# Reading a minibinder interface, edit by edit

The target, a Chytridiomycetes cytoplasmic protein or one domain of it: MCDAAPHPSDATITVRLIRSFEFRTLKNLVLRHQDLTTVTGRALQQLVQTKIETEPGFKPYLGNAFDTLKIYMKPHGAKTQNLVINLDHDNDWIIQDDISLAEQGVEHETELSYFSRAAYNAFKAHPEMKWI

The starting minibinder, 93 residues long: GEEEFREIVREVIEILRQIAEAESAEEIARGAERLRKVLKEGEKDKKLRERLKKLPFPPDELMLFVDEAVEHGDEDDRQFFREQAEWIEEGLQ

Structure prediction before any mutation:
């Protein structure tokens, strides 16, 4: 039944913490042994916040207004050309708080972006920026 | 003036590259201290201070990343510092 399929009750996923889109200020947080059938978007956000507070190396990411999870890349799916965030799929890859990750299409080895929605909207309006 | 600003920025670029290639936490810590002194010296001049705030990261935020890398830096952090040095250098030219 599940021999060739991902193991959604014991999955590894990656959360890409995005502090700044235009300057690629991001860091990966790998979460192993997740039951995607029971963890909701809200629960994942809580877990990530706890990990940022307790894991070494994430201090610059404390206090950021992370409020939105969005799938960045699915295993075996087409790759986006944007190295920071997938600019497509705003209609179907943004993770809802009260639905399990599996129900929303998250699989073993899915990569998700975690970011400020306001910052994302601003970036989409002006996707290129150079400092002066 | 302009030459003083450019000299500070060149030194910032050099320090970030040294931090990215450091072989020990002690080397990163020395880089962090150099960077803090360079940025603090730039803040003494009002015109320089205003221009330094226009770098891709405010000086205080850049120091936050560098200070974290002293204790817990990994290859993601090193790549970040390489990319920041490259971006700053491109803007300087």

The target's site includes strand residues Arg19, Thr25, Lys27 and Asn28, a stretch from Pro56 to Tyr61, and loop residues Phe23, Arg24 and Trp131. The binder meets it mainly through helices 4 and 5 and nearby loops.

All structures and binding effects here are computed estimates, untested by experiment. Each step edits the binder and is compared with the reference, the best design so far.

## Step 1

What does p.Ile88Asn/p.Gly91Pro do in helix 5?

Prediction: The score is about level, and neither edit is kept. Asn88 largely gives up isoleucine's contact with target Trp131 while Pro91 settles against it, so the changes may offset each other.

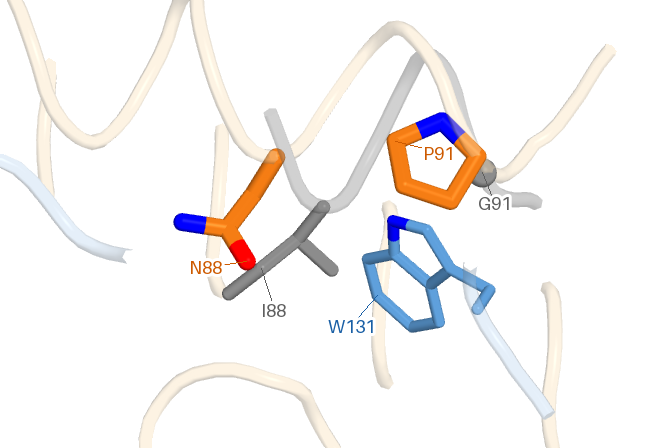
The p.Ile88Asn/p.Gly91Pro edits beside target Trp131, with old side chains gray, new ones orange and target residues blue. In every panel, a dashed line is a polar contact in that particular model; the discussion ignores those that don't recur across predictions.

## Step 2

How does p.Asp76Gln fare in helix 5?

Prediction: It is far superior by the score and becomes the reference. Aspartate only grazes target Lys27 and Asn28. Glutamine packs against both and hydrogen-bonds to the Asn28 backbone, probably thanks to its longer reach and its amide, which can donate as well as accept.

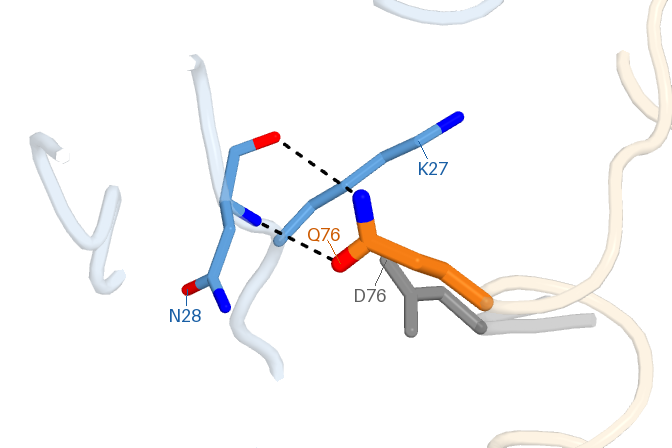
The p.Asp76Gln edit with target Lys27 and Asn28.

## Step 3

What follows from p.Gly91Asp in helix 5?

Prediction: The result is comparable, so glycine stays. Its faint contact with target Trp131 disappears, and binder Leu55 and Pro56 also leave that ring, at no evident cost.

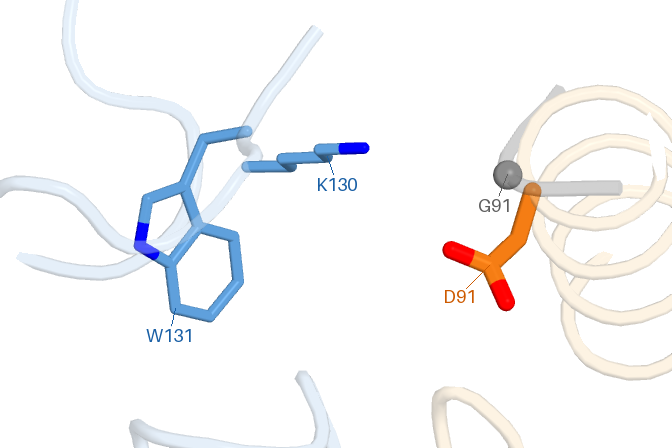
The p.Gly91Asp edit with target Lys130 and Trp131.

## Step 4

What is the effect of p.Asp77Glu in helix 5?

Prediction: By the score it is inferior, and Asp77 remains. Both acids form a salt bridge with target Lys27, so the contacts leave the drop unexplained. The longer, more flexible chain may fit less well.

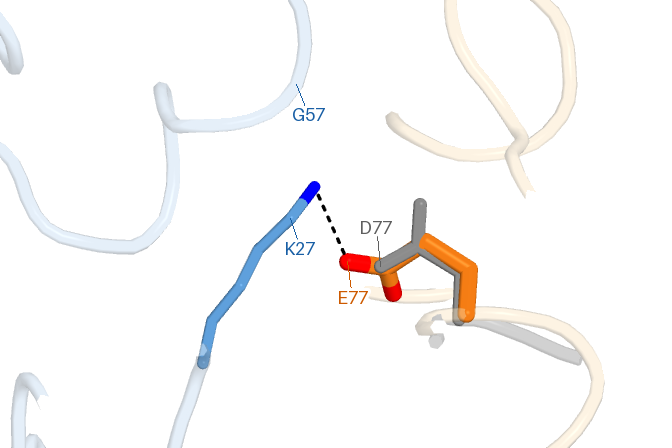
The p.Asp77Glu edit with target Lys27 and Gly57.

## Step 5

How does p.Phe5Ile in helix 1 compare?

Prediction: It roughly ties with the reference, which stands. Phenylalanine only brushes target Trp131, so little is lost when isoleucine makes no lasting contact.

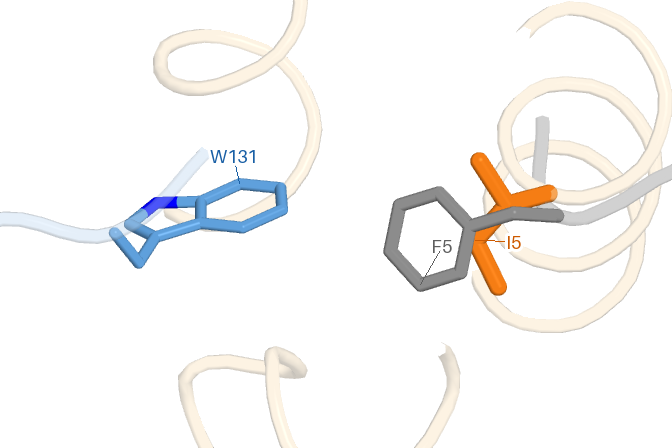
The p.Phe5Ile edit with target Trp131.

## Step 6

What comes of the charge reversal p.Lys54Glu in helix 3?

Prediction: The score hardly moves, and the edit is dropped. Either side chain merely skims target Trp131, suggesting that charge matters little here.

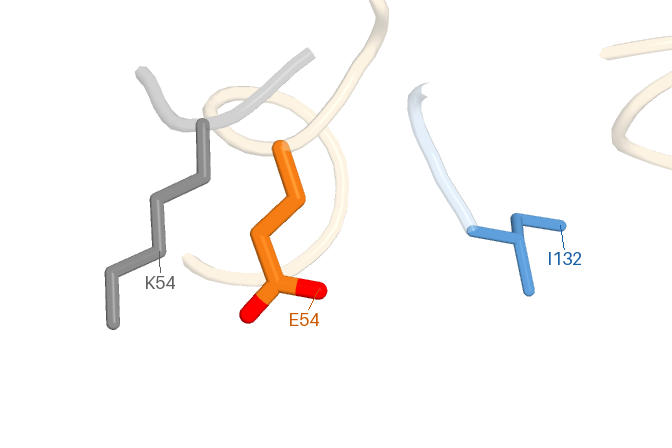
The p.Lys54Glu edit with target Ile132.

## Step 7

What does p.Phe5Tyr do in helix 1?

Prediction: The designs are about equal, so Phe5 stays. Tyrosine adds a hydroxyl and grazes target Ile132 as well as Trp131, but gains no firm contact.

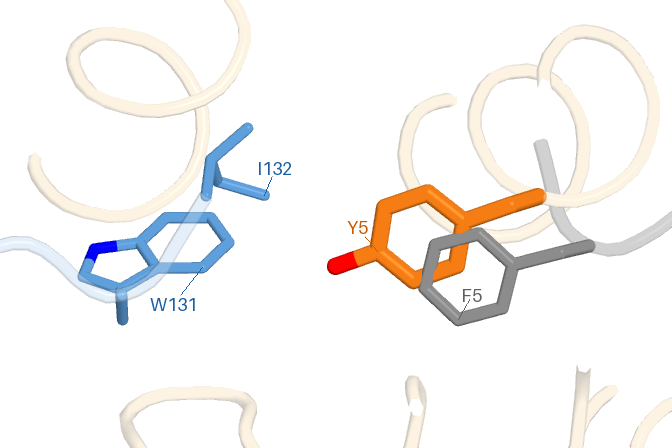
The p.Phe5Tyr edit with target Trp131 and Ile132.

## Step 8

How does p.Leu64Ile/p.Phe65Glu fare in helix 4?

Prediction: The pair is inferior by the score and is discarded. Ile64, like leucine, rests on target Pro60. Glu65 turns packing on target Arg19 into a salt bridge and keeps target Thr25 and Pro60, but loses Tyr61. Placing a charge on this partly nonpolar patch may be costly, though neither edit is tested alone.

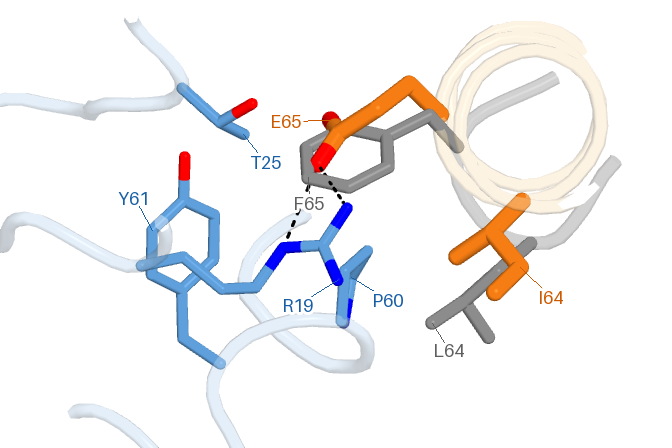
The p.Leu64Ile/p.Phe65Glu edits with target Arg19, Thr25, Pro60 and Tyr61.

## Step 9

What follows from p.His72Val in helix 4?

Prediction: There is little change, and His72 is retained. Valine lies against target Pro56 and Gly57 as histidine does, so the ring seems dispensable.

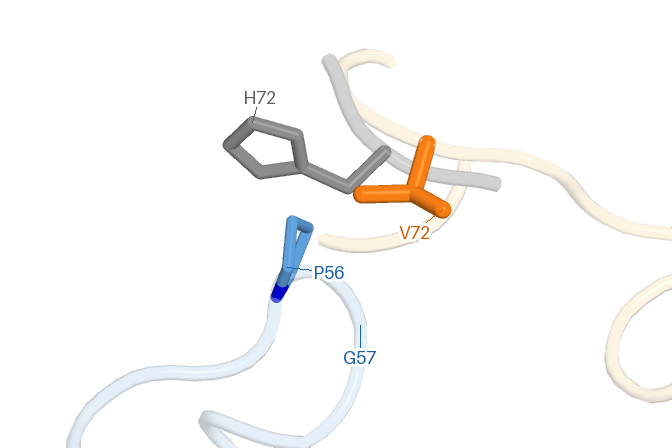
The p.His72Val edit with target Pro56 and Gly57.

## Step 10

What happens with p.Lys54Arg/p.Phe57Leu, in helix 3 and the following loop?

Prediction: Superior by the score, the pair becomes the reference. Arg54 adds a faint touch on target Ile132 to that on Trp131. Leu57 gives up phenylalanine's packing on target Phe23 and Thr25, only brushing Arg19 and Thr25. These contacts do not explain the gain, and neither edit can be credited separately.

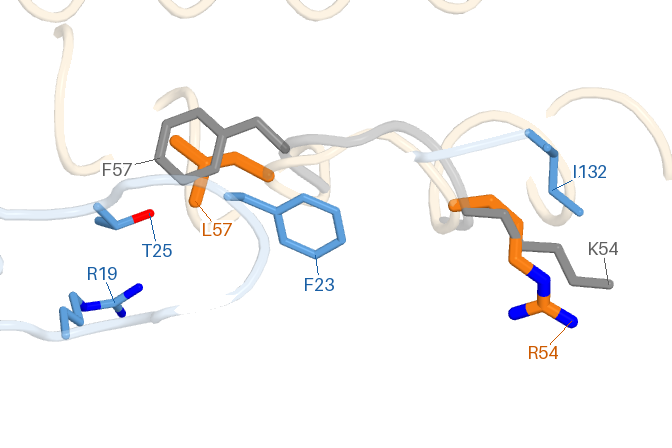
The p.Lys54Arg/p.Phe57Leu edits with target Arg19, Phe23, Thr25 and Ile132.

## Step 11

How does p.Asp77Asn in helix 5 compare?

Prediction: The score marks it as inferior, so Asp77 stays. Neutral asparagine loses the salt bridge to target Lys27, only grazing it and target Gly57. Taken with step 4, this suggests that both charge and short length matter.

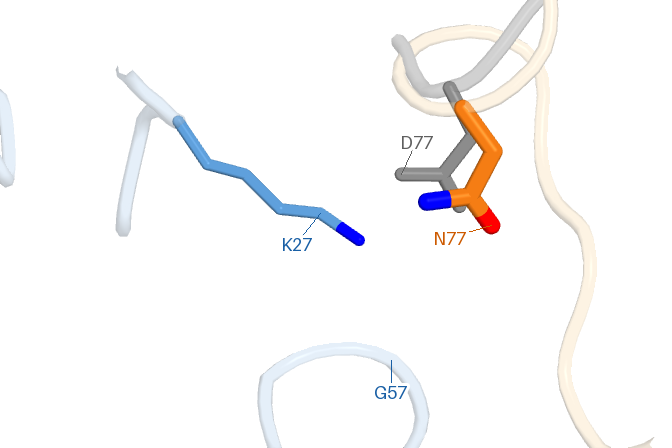
The p.Asp77Asn edit with target Lys27 and Gly57.

## Step 12

What does p.Phe65Trp/p.Glu83Gln do in helices 4 and 5?

Prediction: This design is far inferior by the score and is set aside. Trp65 keeps phenylalanine's target partners, Arg19, Thr25, Pro60 and Tyr61. Position 83 goes from no steady contact to brushing target Arg24. The larger ring may crowd the site, but the contacts show no clear cause, and either edit could be responsible.

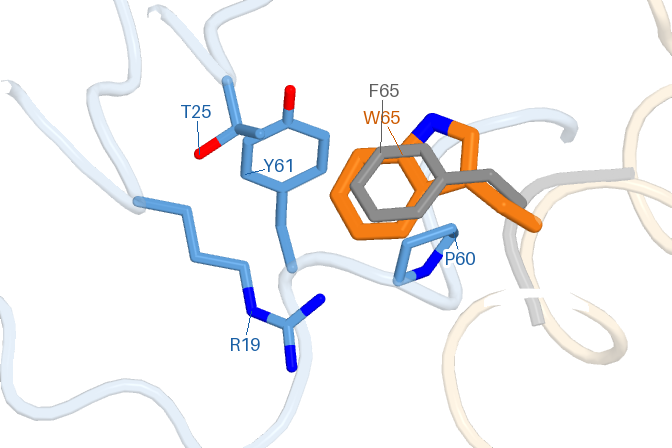
The p.Phe65Trp edit with target Arg19, Thr25, Pro60 and Tyr61.

## Step 13

What comes of p.Phe65Met in helix 4?

Prediction: It is on a par with the reference, which stands. Methionine loses target Arg19 but still covers Thr25, Pro60 and Tyr61, while nearby binder contacts with target Phe23 rearrange. A moderately sized hydrophobic side chain appears sufficient.

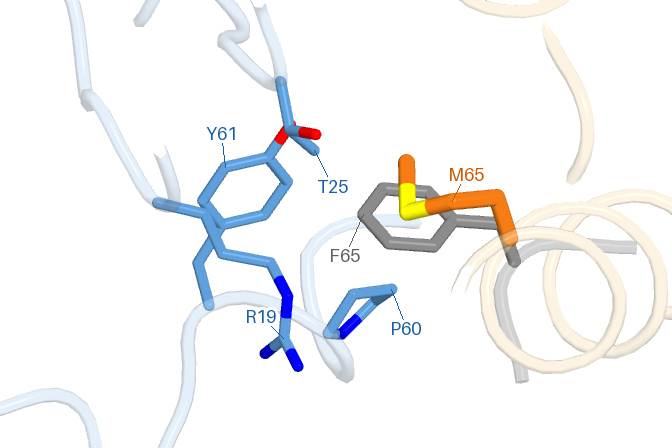
The p.Phe65Met edit with target Arg19, Thr25, Pro60 and Tyr61.

## Step 14

How does p.Gln76His fare in helix 5?

Prediction: Histidine is inferior by the score, and glutamine remains. The ring packs on target Lys27 but loses Asn28 and its backbone hydrogen bond, perhaps because it is too rigid to match glutamine's placement. Binder Asp74 also loses its salt bridge to target Lys27.

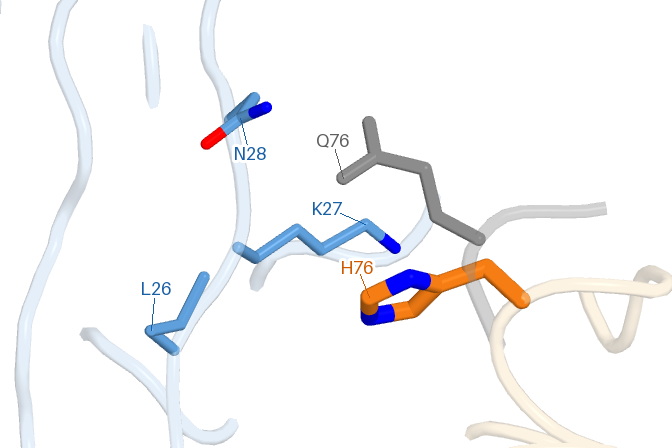
The p.Gln76His edit with target Leu26, Lys27 and Asn28.

## Step 15

What is the effect of p.Gln76Arg at the same position?

Prediction: The score rates it far inferior, so Gln76 stays. Arginine leaves target Lys27 and Asn28 and only skims Arg24 and Leu26, and the salt bridge from binder Asp74 again breaks. A long, positive side chain probably sits poorly beside the target's lysine.

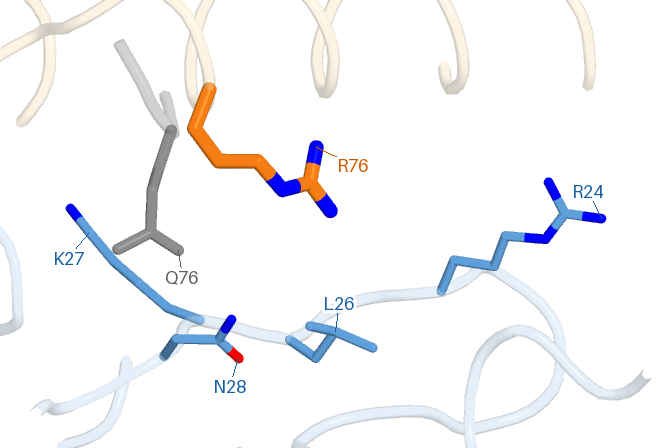
The p.Gln76Arg edit with target Arg24, Leu26, Lys27 and Asn28.

## Step 16

What does p.Glu61Asp do in helix 4?

Prediction: It proves superior by the score and becomes the reference. The salt bridge to target Arg19 persists, and binder Leu64 gains packing on target Lys59. The shorter acid may let the helix sit more snugly.

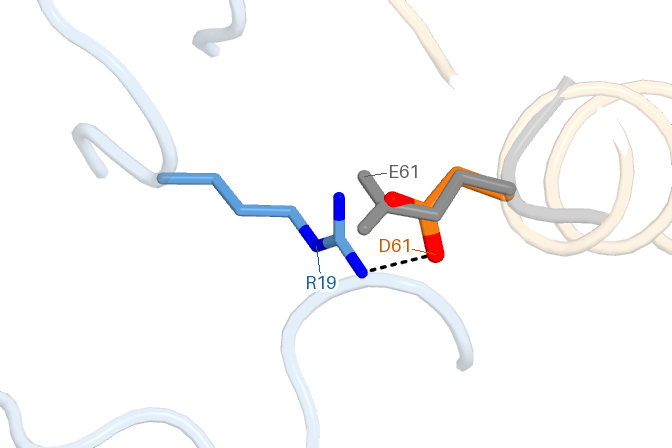
The p.Glu61Asp edit with target Arg19.

## Step 17

How does p.His72Tyr/p.Trp87Tyr compare, in helices 4 and 5?

Prediction: The score is much the same, and neither edit is adopted. Tyr72 contacts target Gly57 as well as Pro56. Tyr87 preserves tryptophan's packing on target Phe23 and Arg24, along with a hydrogen bond to target Trp131 that uses the backbone.

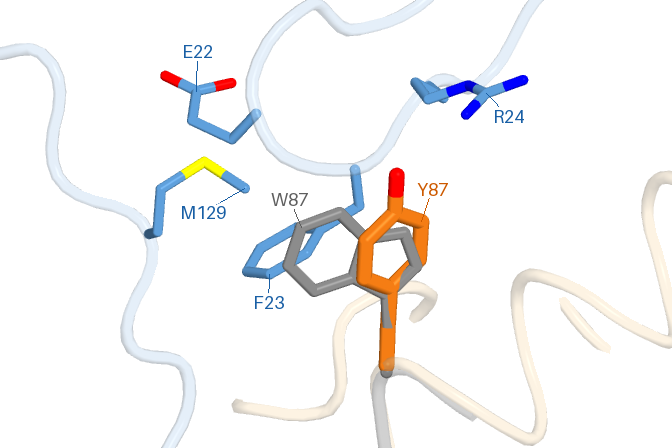
The p.Trp87Tyr edit with target Glu22, Phe23, Arg24 and Met129.

## Step 18

What follows from p.Pro56Phe in the loop after helix 3?

Prediction: The outcome is roughly even, so Pro56 stays. Proline packs on target Phe23 and Trp131, whereas phenylalanine only grazes Phe23. Binder Phe5, Leu55 and Trp87 also lose contacts with target Trp131. New packing by binder Leu57 on target Phe23, and binder Asp61 on target Arg19, may compensate.

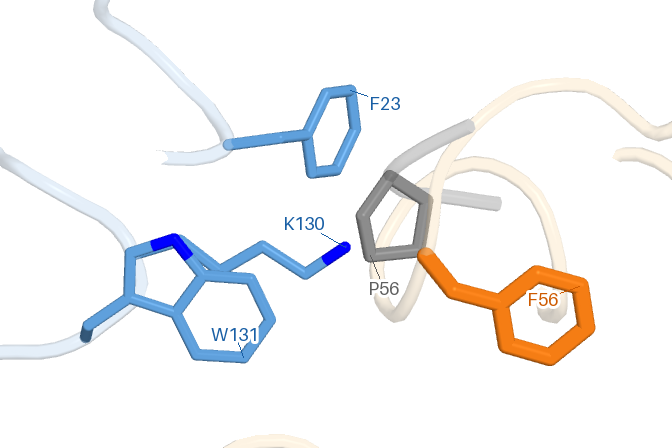
The p.Pro56Phe edit with target Phe23, Lys130 and Trp131.

## The resulting design

The best design carries p.Lys54Arg/p.Phe57Leu/p.Glu61Asp/p.Asp76Gln. It is far superior to the start by the score, and its interface is predicted with confidence.

Final sequence: GEEEFREIVREVIEILRQIAEAESAEEIARGAERLRKVLKEGEKDKKLRERLKRLPLPPDDLMLFVDEAVEHGDEQDRQFFREQAEWIEEGLQ

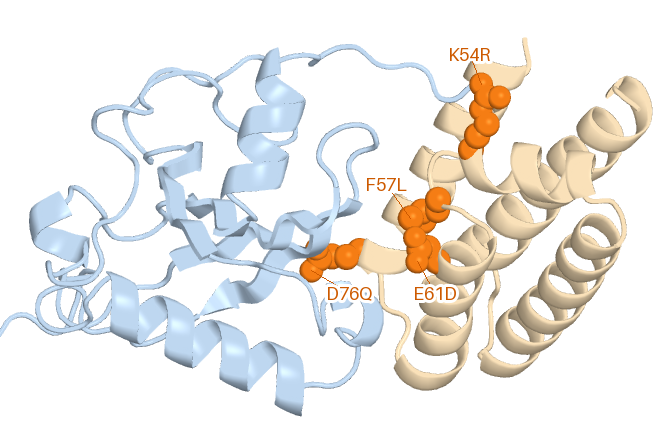
The final complex, with the target pale blue, the binder pale orange and side chains that differ from the start as orange spheres.

## What the target wants

The predictions favor glutamine at binder position 76, reaching the target's Asn28 backbone, and short acids at 61 and 77, paired with target Arg19 and Lys27. Binder position 65 suits phenylalanine or methionine over target Thr25, Pro60 and Tyr61. Binder Leu64, Glu68, Asp74, Phe80, Gln84 and Trp87 supply further contacts, though none is varied alone.

Arg54 and Leu57 are favored as a pair, while binder positions 5, 56, 72 and 91 tolerate the edits tried. The predictions argue against aspartate, histidine and especially arginine at 76, and against lengthening or neutralizing Asp77. Glutamate and tryptophan at 65 also warrant caution, although each appears only alongside another edit.